Mutations in an antibody Fv against a DUF433 domain-containing protein

The target is a DUF433 domain-containing protein from Cytophagales.

Target sequence: MNYRDHIVSDHKVMLGKPVIKGTRLSVELILRKLGEGVTTEQLLAMYPDLEREAIQAVLIYAAKLVANEENIESAA

Starting Fv, with heavy (HC) and light (LC) chains each numbered sequentially: VH: EVQLQQSGAELVRPGALVKLSCKASGFIFTRLSIHWVKQRPEQGLEWIGWIVIRGDLTIYDPRFRGKASITADTSSNTAYLQLSSLTSEDAAVYYCATVQSGDGQYLEYWGQGTTLTVSA VL: DIQMTQSPSSLFASLGGKVTITCKASQDIDIYLAWFQHKPGKGPRLLIHYASDLQPGIPSRFSGSGSGRDYSFSISNLEPEDIATYYCLQWDSLHTFGGGTKLEIK

Co-folded model of the target and the binder:
């Protein structure tokens, strides 16, 4: 899975924060909900525009940021 | 022509229990999240909690845990707010609200409100 | 819990004038903020979502702006039907309404 198929940054959307493509659901929001104990199935029910593959992409993106495998500017 | 139709005014005694209803029409009910909001005179609007119909998930503001119980019946496309151990502080107008947006929880559609009066 | 401090609590304004209402969040809410109009005997009406996005059918004389913790809502070219109480709502973490602003027009 390539998370770049699901996650974009555009300064005109959520002030440039990483979001799920085609939505205003930020990566940070998704991660925070998961950390609060909201399950994947519950998230999909809460936000009908959210796809399971997008949640997987969020997790892969976050893992790469933690591992620093991507040469991504963190000043955003 | 989407609508949230709430039940009529209620007059109840302290210590009693009441169940308010909110019928959704013009929606795919199983895709909805139904929110409940309290309005007291002088106090403005307070969010009580919500039910995510498909996800079998109910979330409450901490101030309403133990007071409010939110349920839904998919056979009648109706959500319910149950309030227990009523006191004068529960006297208010109660609204249900929902959103059709797939990525936001801004309360887009609202019912007309149900007035709850608690008298000794 | 996120607290929303809405100012002012009440306003008097003239027909054709402009008013501005503010909401300040206790923490960054990432433009997950909406503005509502509430008239007696009716349910609240959503005017603006995502801080600045006008709902379909809402006149362009209503506007919103802001980011982070600080948000503003304005009505220009005031009309008699704008007499109402206005609320902000954040939905970043749970839901929290501002205290409301009662607008009167003379």
């Amino acid at each position: 899975m390539n998370y770049r198929d699901h996650i974009v940054s555009d300064h005109k959307v959520m002030l440039g924060k990483p979001v799920i493509k085609g939505t205003r659901l930020s990566v940070e929001l998704i991660l925070r909900k998961l950390g609060e104990g909201v399950t994947t199935e519950q998230l999909l029910a809460m936000y009908p525009d959210l796809e399971r593959e997008a949640i997987q992409a969020v997790l892969i993106y976050a893992a790469k940021l933690v591992a620093n495998e991507e040469n991504i500017e963190s000043a955003a | 022509e989407v609508q949230l139709q709430q039940s009529g005014a209620e007059l109840v005694r302290p210590g009693a229990l009441v169940k308010l209803s909110c019928k959704a029409s013009g929606f795919i009910f199983t895709r909805l999240s139904i929110h409940w909001v309290k309005q007291r005179p002088e106090q403005g609007l307070e969010w009580i909690g919500w039910i995510v119909i498909r996800g079998d998930l109910t979330i409450y503001d901490p101030r309403f845990r133990g007071k409010a119980s939110i349920t839904a019946d998919t056979s009648s496309n109706t959500a319910y707010l149950q309030l227990s151990s009523l006191t004068s502080e529960d006297a208010a107008v109660y609204y249900c609200a929902t959103v059709q947006s797939g990525d936001g929880q801004y309360l887009e559609y609202w019912g007309q409100g149900t007035t709850l009066t608690v008298s000794a | 819990d996120i607290q929303m401090t809405q100012s002012p609590s009440s306003l008097f304004a003239s027909l054709g004038g402009k008013v501005t209402i503010t909401c300040k969040a206790s923490q960054d809410i990432d433009i997950y903020l909406a503005w509502f109009q509430h008239k007696p005997g009716k349910g609240p009406r959503l005017l603006i979502h995502y801080a600045s996005d006008l709902q379909p059918g809402i006149p362009s004389r209503f506007s919103g702006s802001g980011s982070g913790r600080d948000y503003s809502f304005s009505i220009s070219n005031l009309e008699p039907e704008d007499i109402a109480t206005y609320y902000c709502l954040q939905w970043d973490s749970l839901h929290t309404f501002g205290g409301g602003t009662k607008l009167e027009i003379k």

The structures and effects on binding are all informed guesses from computation, and none has been measured.

The model suggests that tyrosine in place of LC His95 lowers affinity for the target. The histidine makes no persistent target contact, and the tyrosine cannot be placed with any certainty, so the contacts do not explain the loss. The starting design remains the parent.

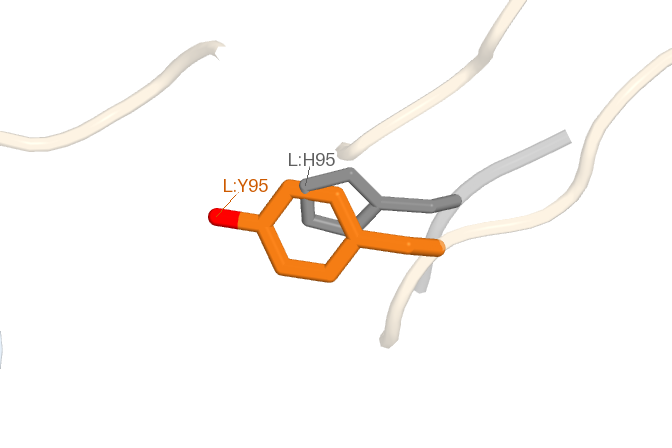
Tyrosine in place of LC His95, with no target residue near enough to draw; close-ups show old side chains in gray, new ones in orange and target residues in blue. Dashes in these pictures mark polar contacts in a single prediction; the text follows the consensus of the predictions, so the two can differ.

Arginine in place of LC Tyr32, in CDR-L1, is likely beneficial for binding. The tyrosine lies against target Met14 and Leu29 and hydrogen bonds to the backbone of Arg24 and Ser26. The arginine keeps Leu29 and a hydrogen bond to Ser26, although it comes near the target's own Arg32. Its long stem and polar tip may suit this partly greasy, partly polar patch. This variant becomes the parent.

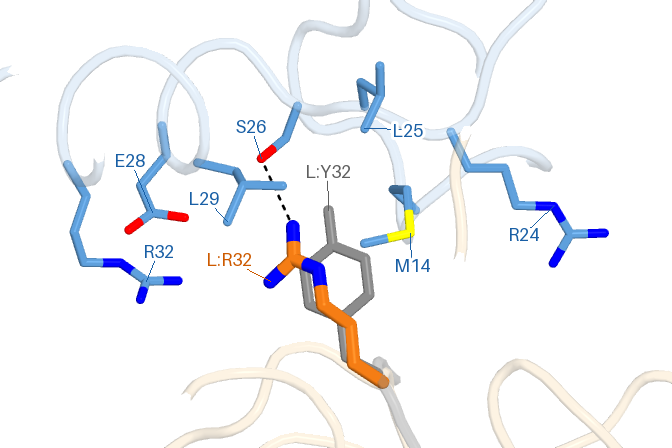
Arginine in place of LC Tyr32, with target Met14, Arg24, Ser26, Glu28, Leu29 and Arg32.

Alanine in place of HC Gly104, together with leucine in place of LC Asp30, is predicted to be favorable. Either residue at HC 104 only grazes target Tyr47. The leucine gives up the aspartate's salt bridge to target Lys17, but rests against Lys17 and Met14 and removes a negative charge beside Glu28. LC Ile31 now reaches target Leu15, and LC Arg32 forms a salt bridge with Glu28. Better packing and less repulsion could explain the gain, though the mutations are not tested separately here. Both join the parent.

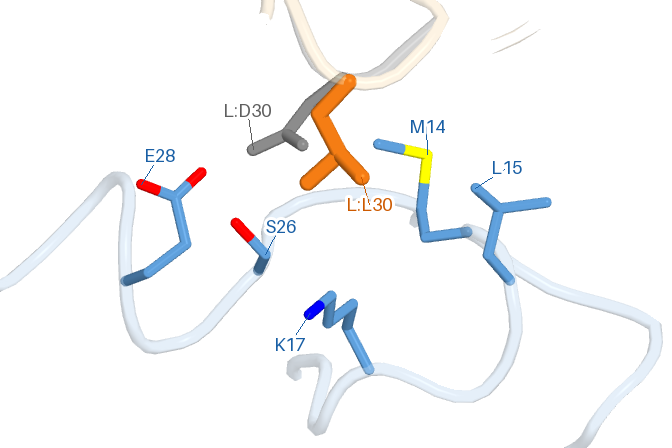
Leucine in place of LC Asp30, with target Met14, Leu15, Lys17, Ser26 and Glu28.

With histidine in place of HC Arg31 and isoleucine in place of HC Val52, predicted binding goes down. The arginine, in CDR-H1, lies against target Pro48 and forms a salt bridge with Asp49, whereas the histidine just brushes Pro48. Isoleucine meets target Ala45 and Met46 as valine does. The lost charge pair is the more obvious suspect, but either mutation could contribute, and neither is kept.

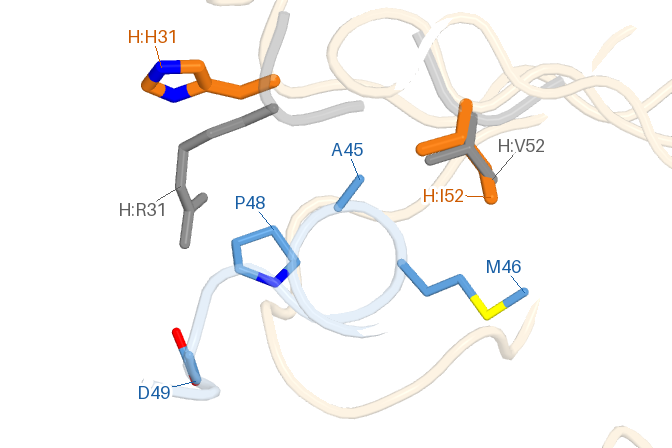
Histidine in place of HC Arg31 and isoleucine in place of HC Val52, with target Ala45, Met46, Pro48 and Asp49.

The model suggests that asparagine in place of both HC Gly102 and LC Leu30 weakens binding. In CDR-H3, the glycine's backbone-to-backbone hydrogen bond with target Asp49 gives way to contact and a hydrogen bond from the asparagine, and HC Gln105 loses its bond to the target Met46 backbone. LC Asn30 hydrogen bonds to target Lys17 but leaves Met14. New contacts from HC Arg54 to target Pro48 and HC Asp103 to target Arg24 apparently do not compensate. The parent stands.

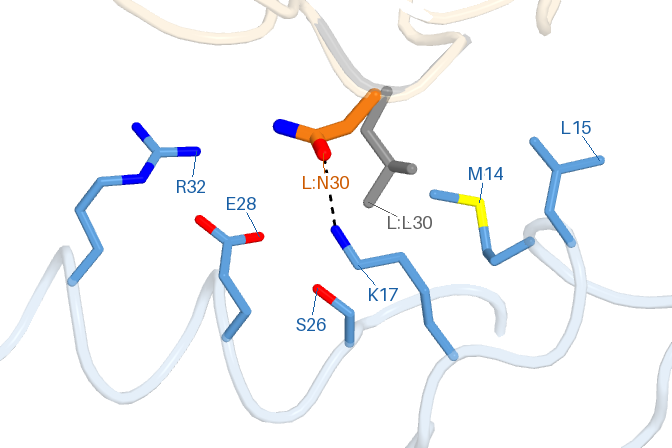
Asparagine in place of LC Leu30, with target Met14, Leu15, Lys17, Ser26, Glu28 and Arg32.

Histidine in place of LC Arg32 is likely detrimental to binding. It retains target Leu29 but loses Met14, the Ser26 hydrogen bond and the Glu28 salt bridge, and LC Asp92 loses its backbone hydrogen bond to target Arg32. Histidine is shorter and mostly uncharged, so it probably cannot span the same partners. Arginine stays.

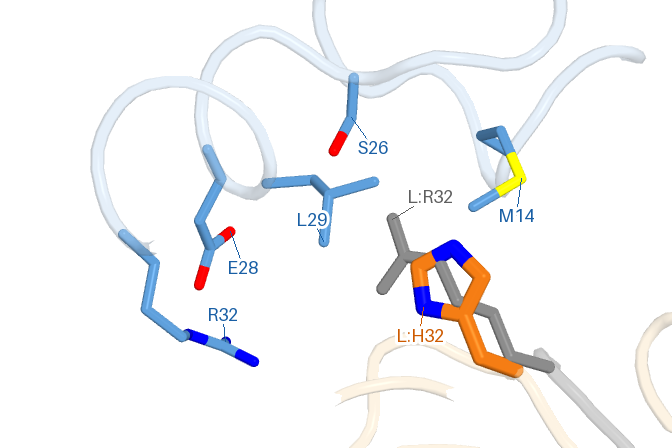
Histidine in place of LC Arg32, with target Met14, Ser26, Glu28, Leu29 and Arg32.

Serine in place of LC Asp92, in CDR-L3, is predicted to be about neutral. The aspartate forms a salt bridge with target Arg32 but also sits near Glu28. Serine replaces the salt bridge with a hydrogen bond and keeps the backbone bond to Arg32, while LC Leu30 picks up target Leu15. The lost attraction and the relieved repulsion may roughly cancel. The parent keeps its aspartate.

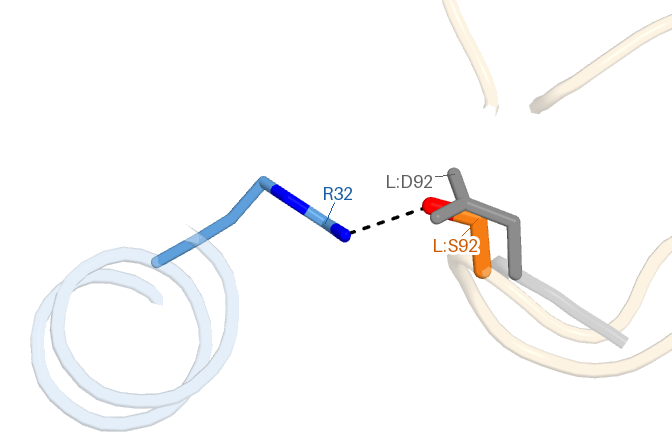
Serine in place of LC Asp92, with target Arg32.

With valine in place of HC Arg31 and histidine in place of LC Asp53, computed binding falls sharply. Valine cannot pair with target Asp49 and scarcely reaches Pro48. In CDR-L2, the aspartate's salt bridge to target Arg24 dwindles to a glancing touch from histidine. Losing charge pairs on both chains plausibly explains the size of the drop, though their shares are unknown. Both mutations are discarded.

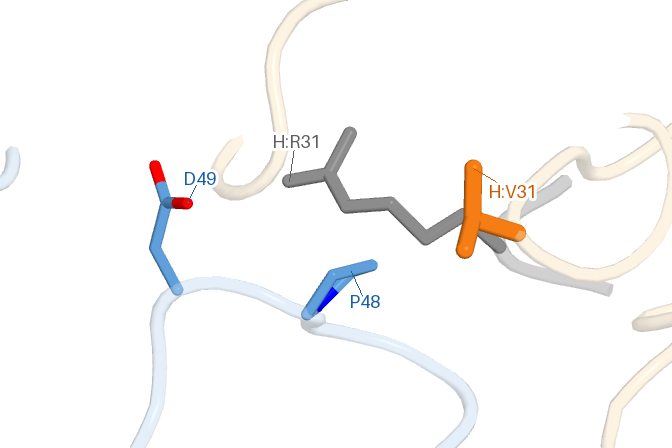
Valine in place of HC Arg31, with target Pro48 and Asp49.

The model suggests that aspartate in place of LC Leu30, with tyrosine in place of LC Arg32, leaves affinity far lower. These are the starting residues, now with HC Ala104 present. The aspartate regains target Lys17 as a salt-bridge partner but leaves Met14 and again sits by Glu28. The tyrosine covers Met14 and Leu29 without the arginine's bonds to Ser26 and Glu28. This implies that the CDR-L1 pair supplies much of the improvement so far, and the parent retains it.

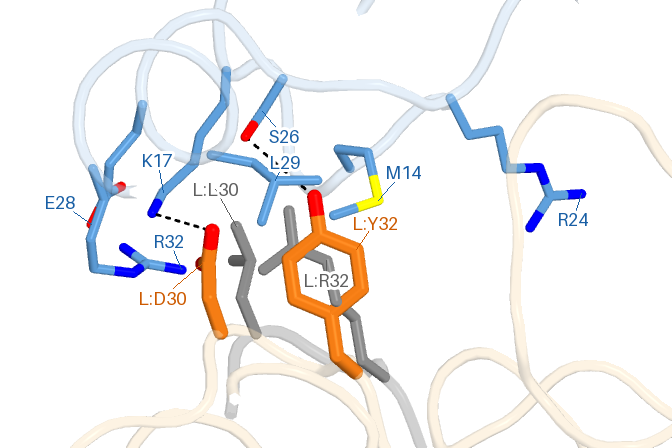
Aspartate in place of LC Leu30 and tyrosine in place of LC Arg32, with target Met14, Lys17, Ser26, Glu28 and Leu29.

Proline in place of HC Ala104, with valine in place of LC Ile31, is likely to hurt binding. Valine keeps the isoleucine's contacts with target Met14 and Leu15. Proline sits more firmly against target Tyr47, to which HC Gln105 now hydrogen bonds. However, HC Gly102 loses its backbone bond to target Asp49, and HC Asp103 loses target Thr23 and its bond to the Arg24 backbone. The rigid ring may distort CDR-H3, although a cost from valine cannot be excluded. Neither goes forward.

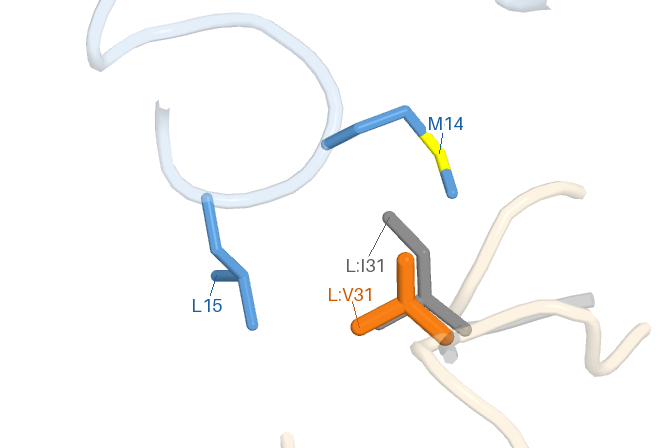
Valine in place of LC Ile31, with target Met14 and Leu15.

Asparagine in place of LC Leu30, with tyrosine in place of LC Asp92, is predicted to be unfavorable. Asparagine only skims target Met14, Lys17 and Glu28. Tyrosine lies against target Glu28 and Arg32 and hydrogen bonds to both, keeping the backbone bond but not the salt bridge. Since serine can do without that bridge, the loss of leucine's packing seems the likelier cause, though tyrosine's bulk may also matter. The parent is unchanged.

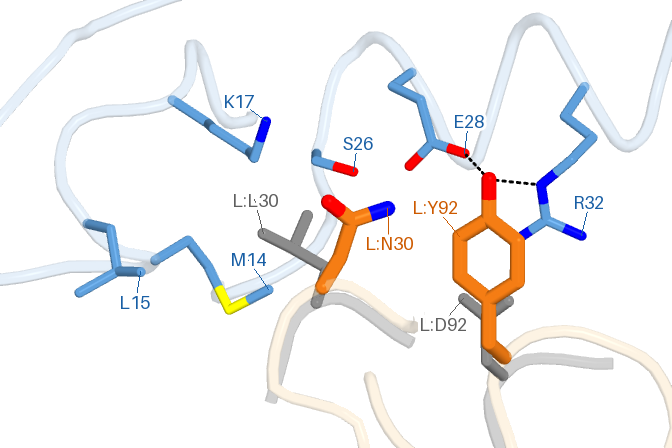
Asparagine in place of LC Leu30 and tyrosine in place of LC Asp92, with target Met14, Lys17, Glu28 and Arg32.

With isoleucine in place of HC Leu57 and asparagine in place of LC Asp53, expected binding declines. In CDR-H2, leucine reaches target Gln42 and Met46, while isoleucine, which branches nearer the backbone, reaches only Gln42. The uncharged asparagine loses the salt bridge and hardly meets target Arg24. Either loss could be responsible, and both mutations are set aside.

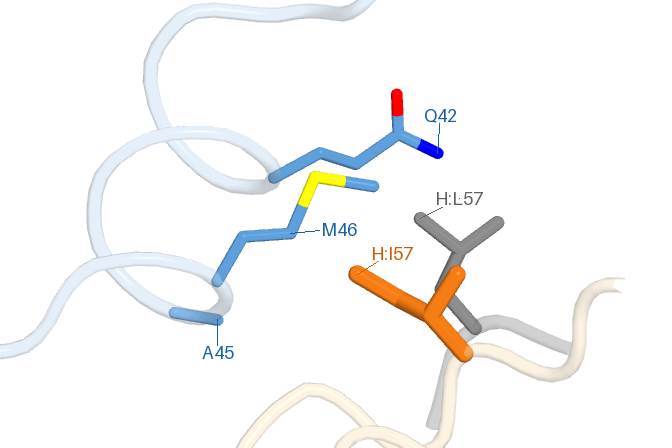
Isoleucine in place of HC Leu57, with target Gln42, Ala45 and Met46.

The model suggests that isoleucine in place of HC Leu57, with aspartate in place of HC Gly102, reduces affinity. The aspartate lies against target Pro48 and Asp49, bringing like charges together without the glycine's backbone bond. Target Met46 loses its contacts with HC 57, HC Trp50 and HC Gln105, although HC Arg54 gains target Ala45. The heavy chain's hold around Met46 appears to loosen, and the parent stays.

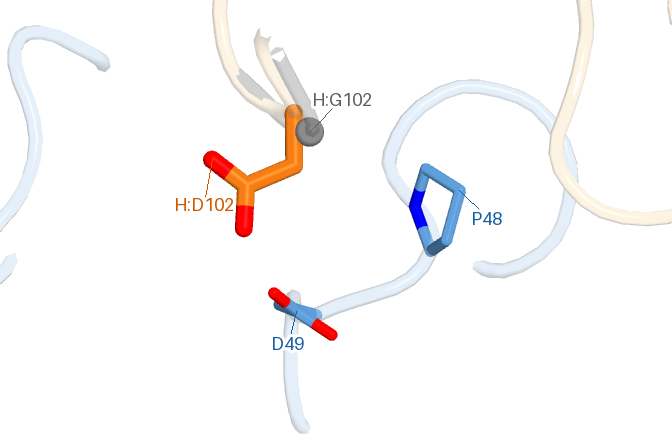
Aspartate in place of HC Gly102, with target Pro48 and Asp49.

Serine in place of LC Arg32, with glutamate in place of LC Asp53, is likely to be strongly detrimental. Glutamate preserves the salt bridge to target Arg24, but serine holds none of the arginine's partners, and HC Gln105 loses its bond to target Met46. The emptied LC 32 site is the probable cause, consistent with the histidine variant there, though glutamate is not tested alone. Neither is adopted.

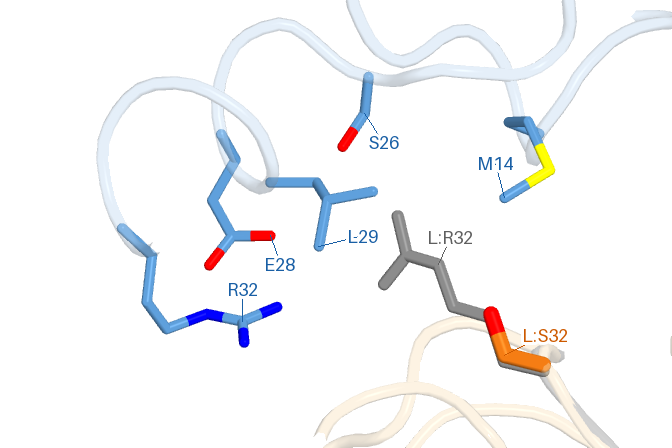
Serine in place of LC Arg32, with target Met14, Ser26, Glu28, Leu29 and Arg32.

Aspartate in place of HC Gly102, on its own, is predicted to be unfavorable. It again presses against target Asp49, and both the backbone bond to Asp49 and the bond from HC Gln105 to target Met46 disappear. Neutral asparagine here is accompanied by the same losses, so repulsion may be only part of the problem: the loop seems to need glycine's small size or flexibility. Glycine stays.

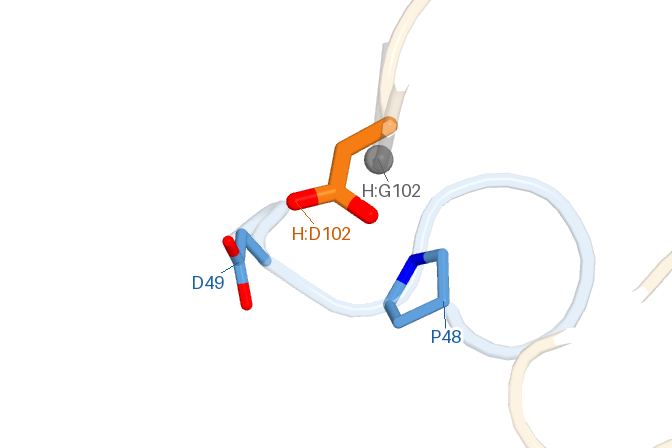
Aspartate in place of HC Gly102 as a single mutation, with target Pro48 and Asp49.

The best design overall carries HC Ala104, LC Leu30 and LC Arg32. It is predicted to bind far better than the starting Fv, with a confidently modelled interface.

Final sequence: VH: EVQLQQSGAELVRPGALVKLSCKASGFIFTRLSIHWVKQRPEQGLEWIGWIVIRGDLTIYDPRFRGKASITADTSSNTAYLQLSSLTSEDAAVYYCATVQSGDAQYLEYWGQGTTLTVSA VL: DIQMTQSPSSLFASLGGKVTITCKASQDILIRLAWFQHKPGKGPRLLIHYASDLQPGIPSRFSGSGSGRDYSFSISNLEPEDIATYYCLQWDSLHTFGGGTKLEIK

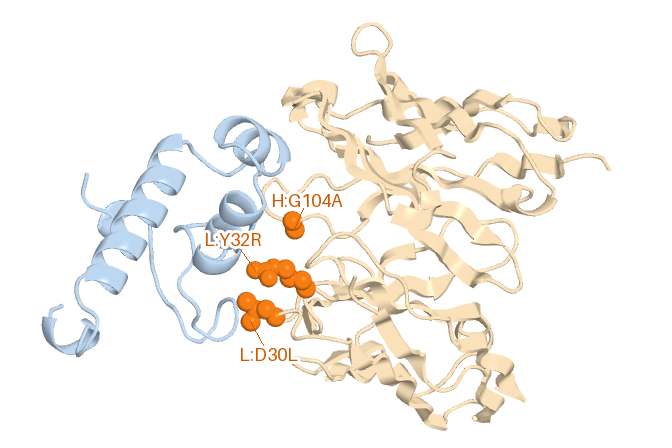
The final complex, with the target in pale blue, the binder in pale orange and side chains that differ from the start as orange spheres.

For this target, the predictions favor a CDR-L1 with hydrophobic side chains at LC 30 and 31 against target Met14, Leu15 and Lys17, and arginine at LC 32 to reach target Ser26, Glu28 and Leu29. They also favor keeping arginine at HC 31 opposite target Asp49 and an acid at LC 53 opposite target Arg24, though these positions are only changed alongside others. LC 92 accepts either aspartate or serine beside target Arg32.

On the heavy chain, the favored arrangement keeps Trp50, Val52 and Leu57 around target Met46, and a CDR-H3 whose Gly102, Asp103 and Gln105 hydrogen bond to the target's backbone. The predictions argue against short side chains at LC 32, tyrosine at LC 95 and aspartate at HC 102. On the evidence of paired mutations, they also discourage aspartate or asparagine at LC 30, asparagine at HC 102 and proline at HC 104.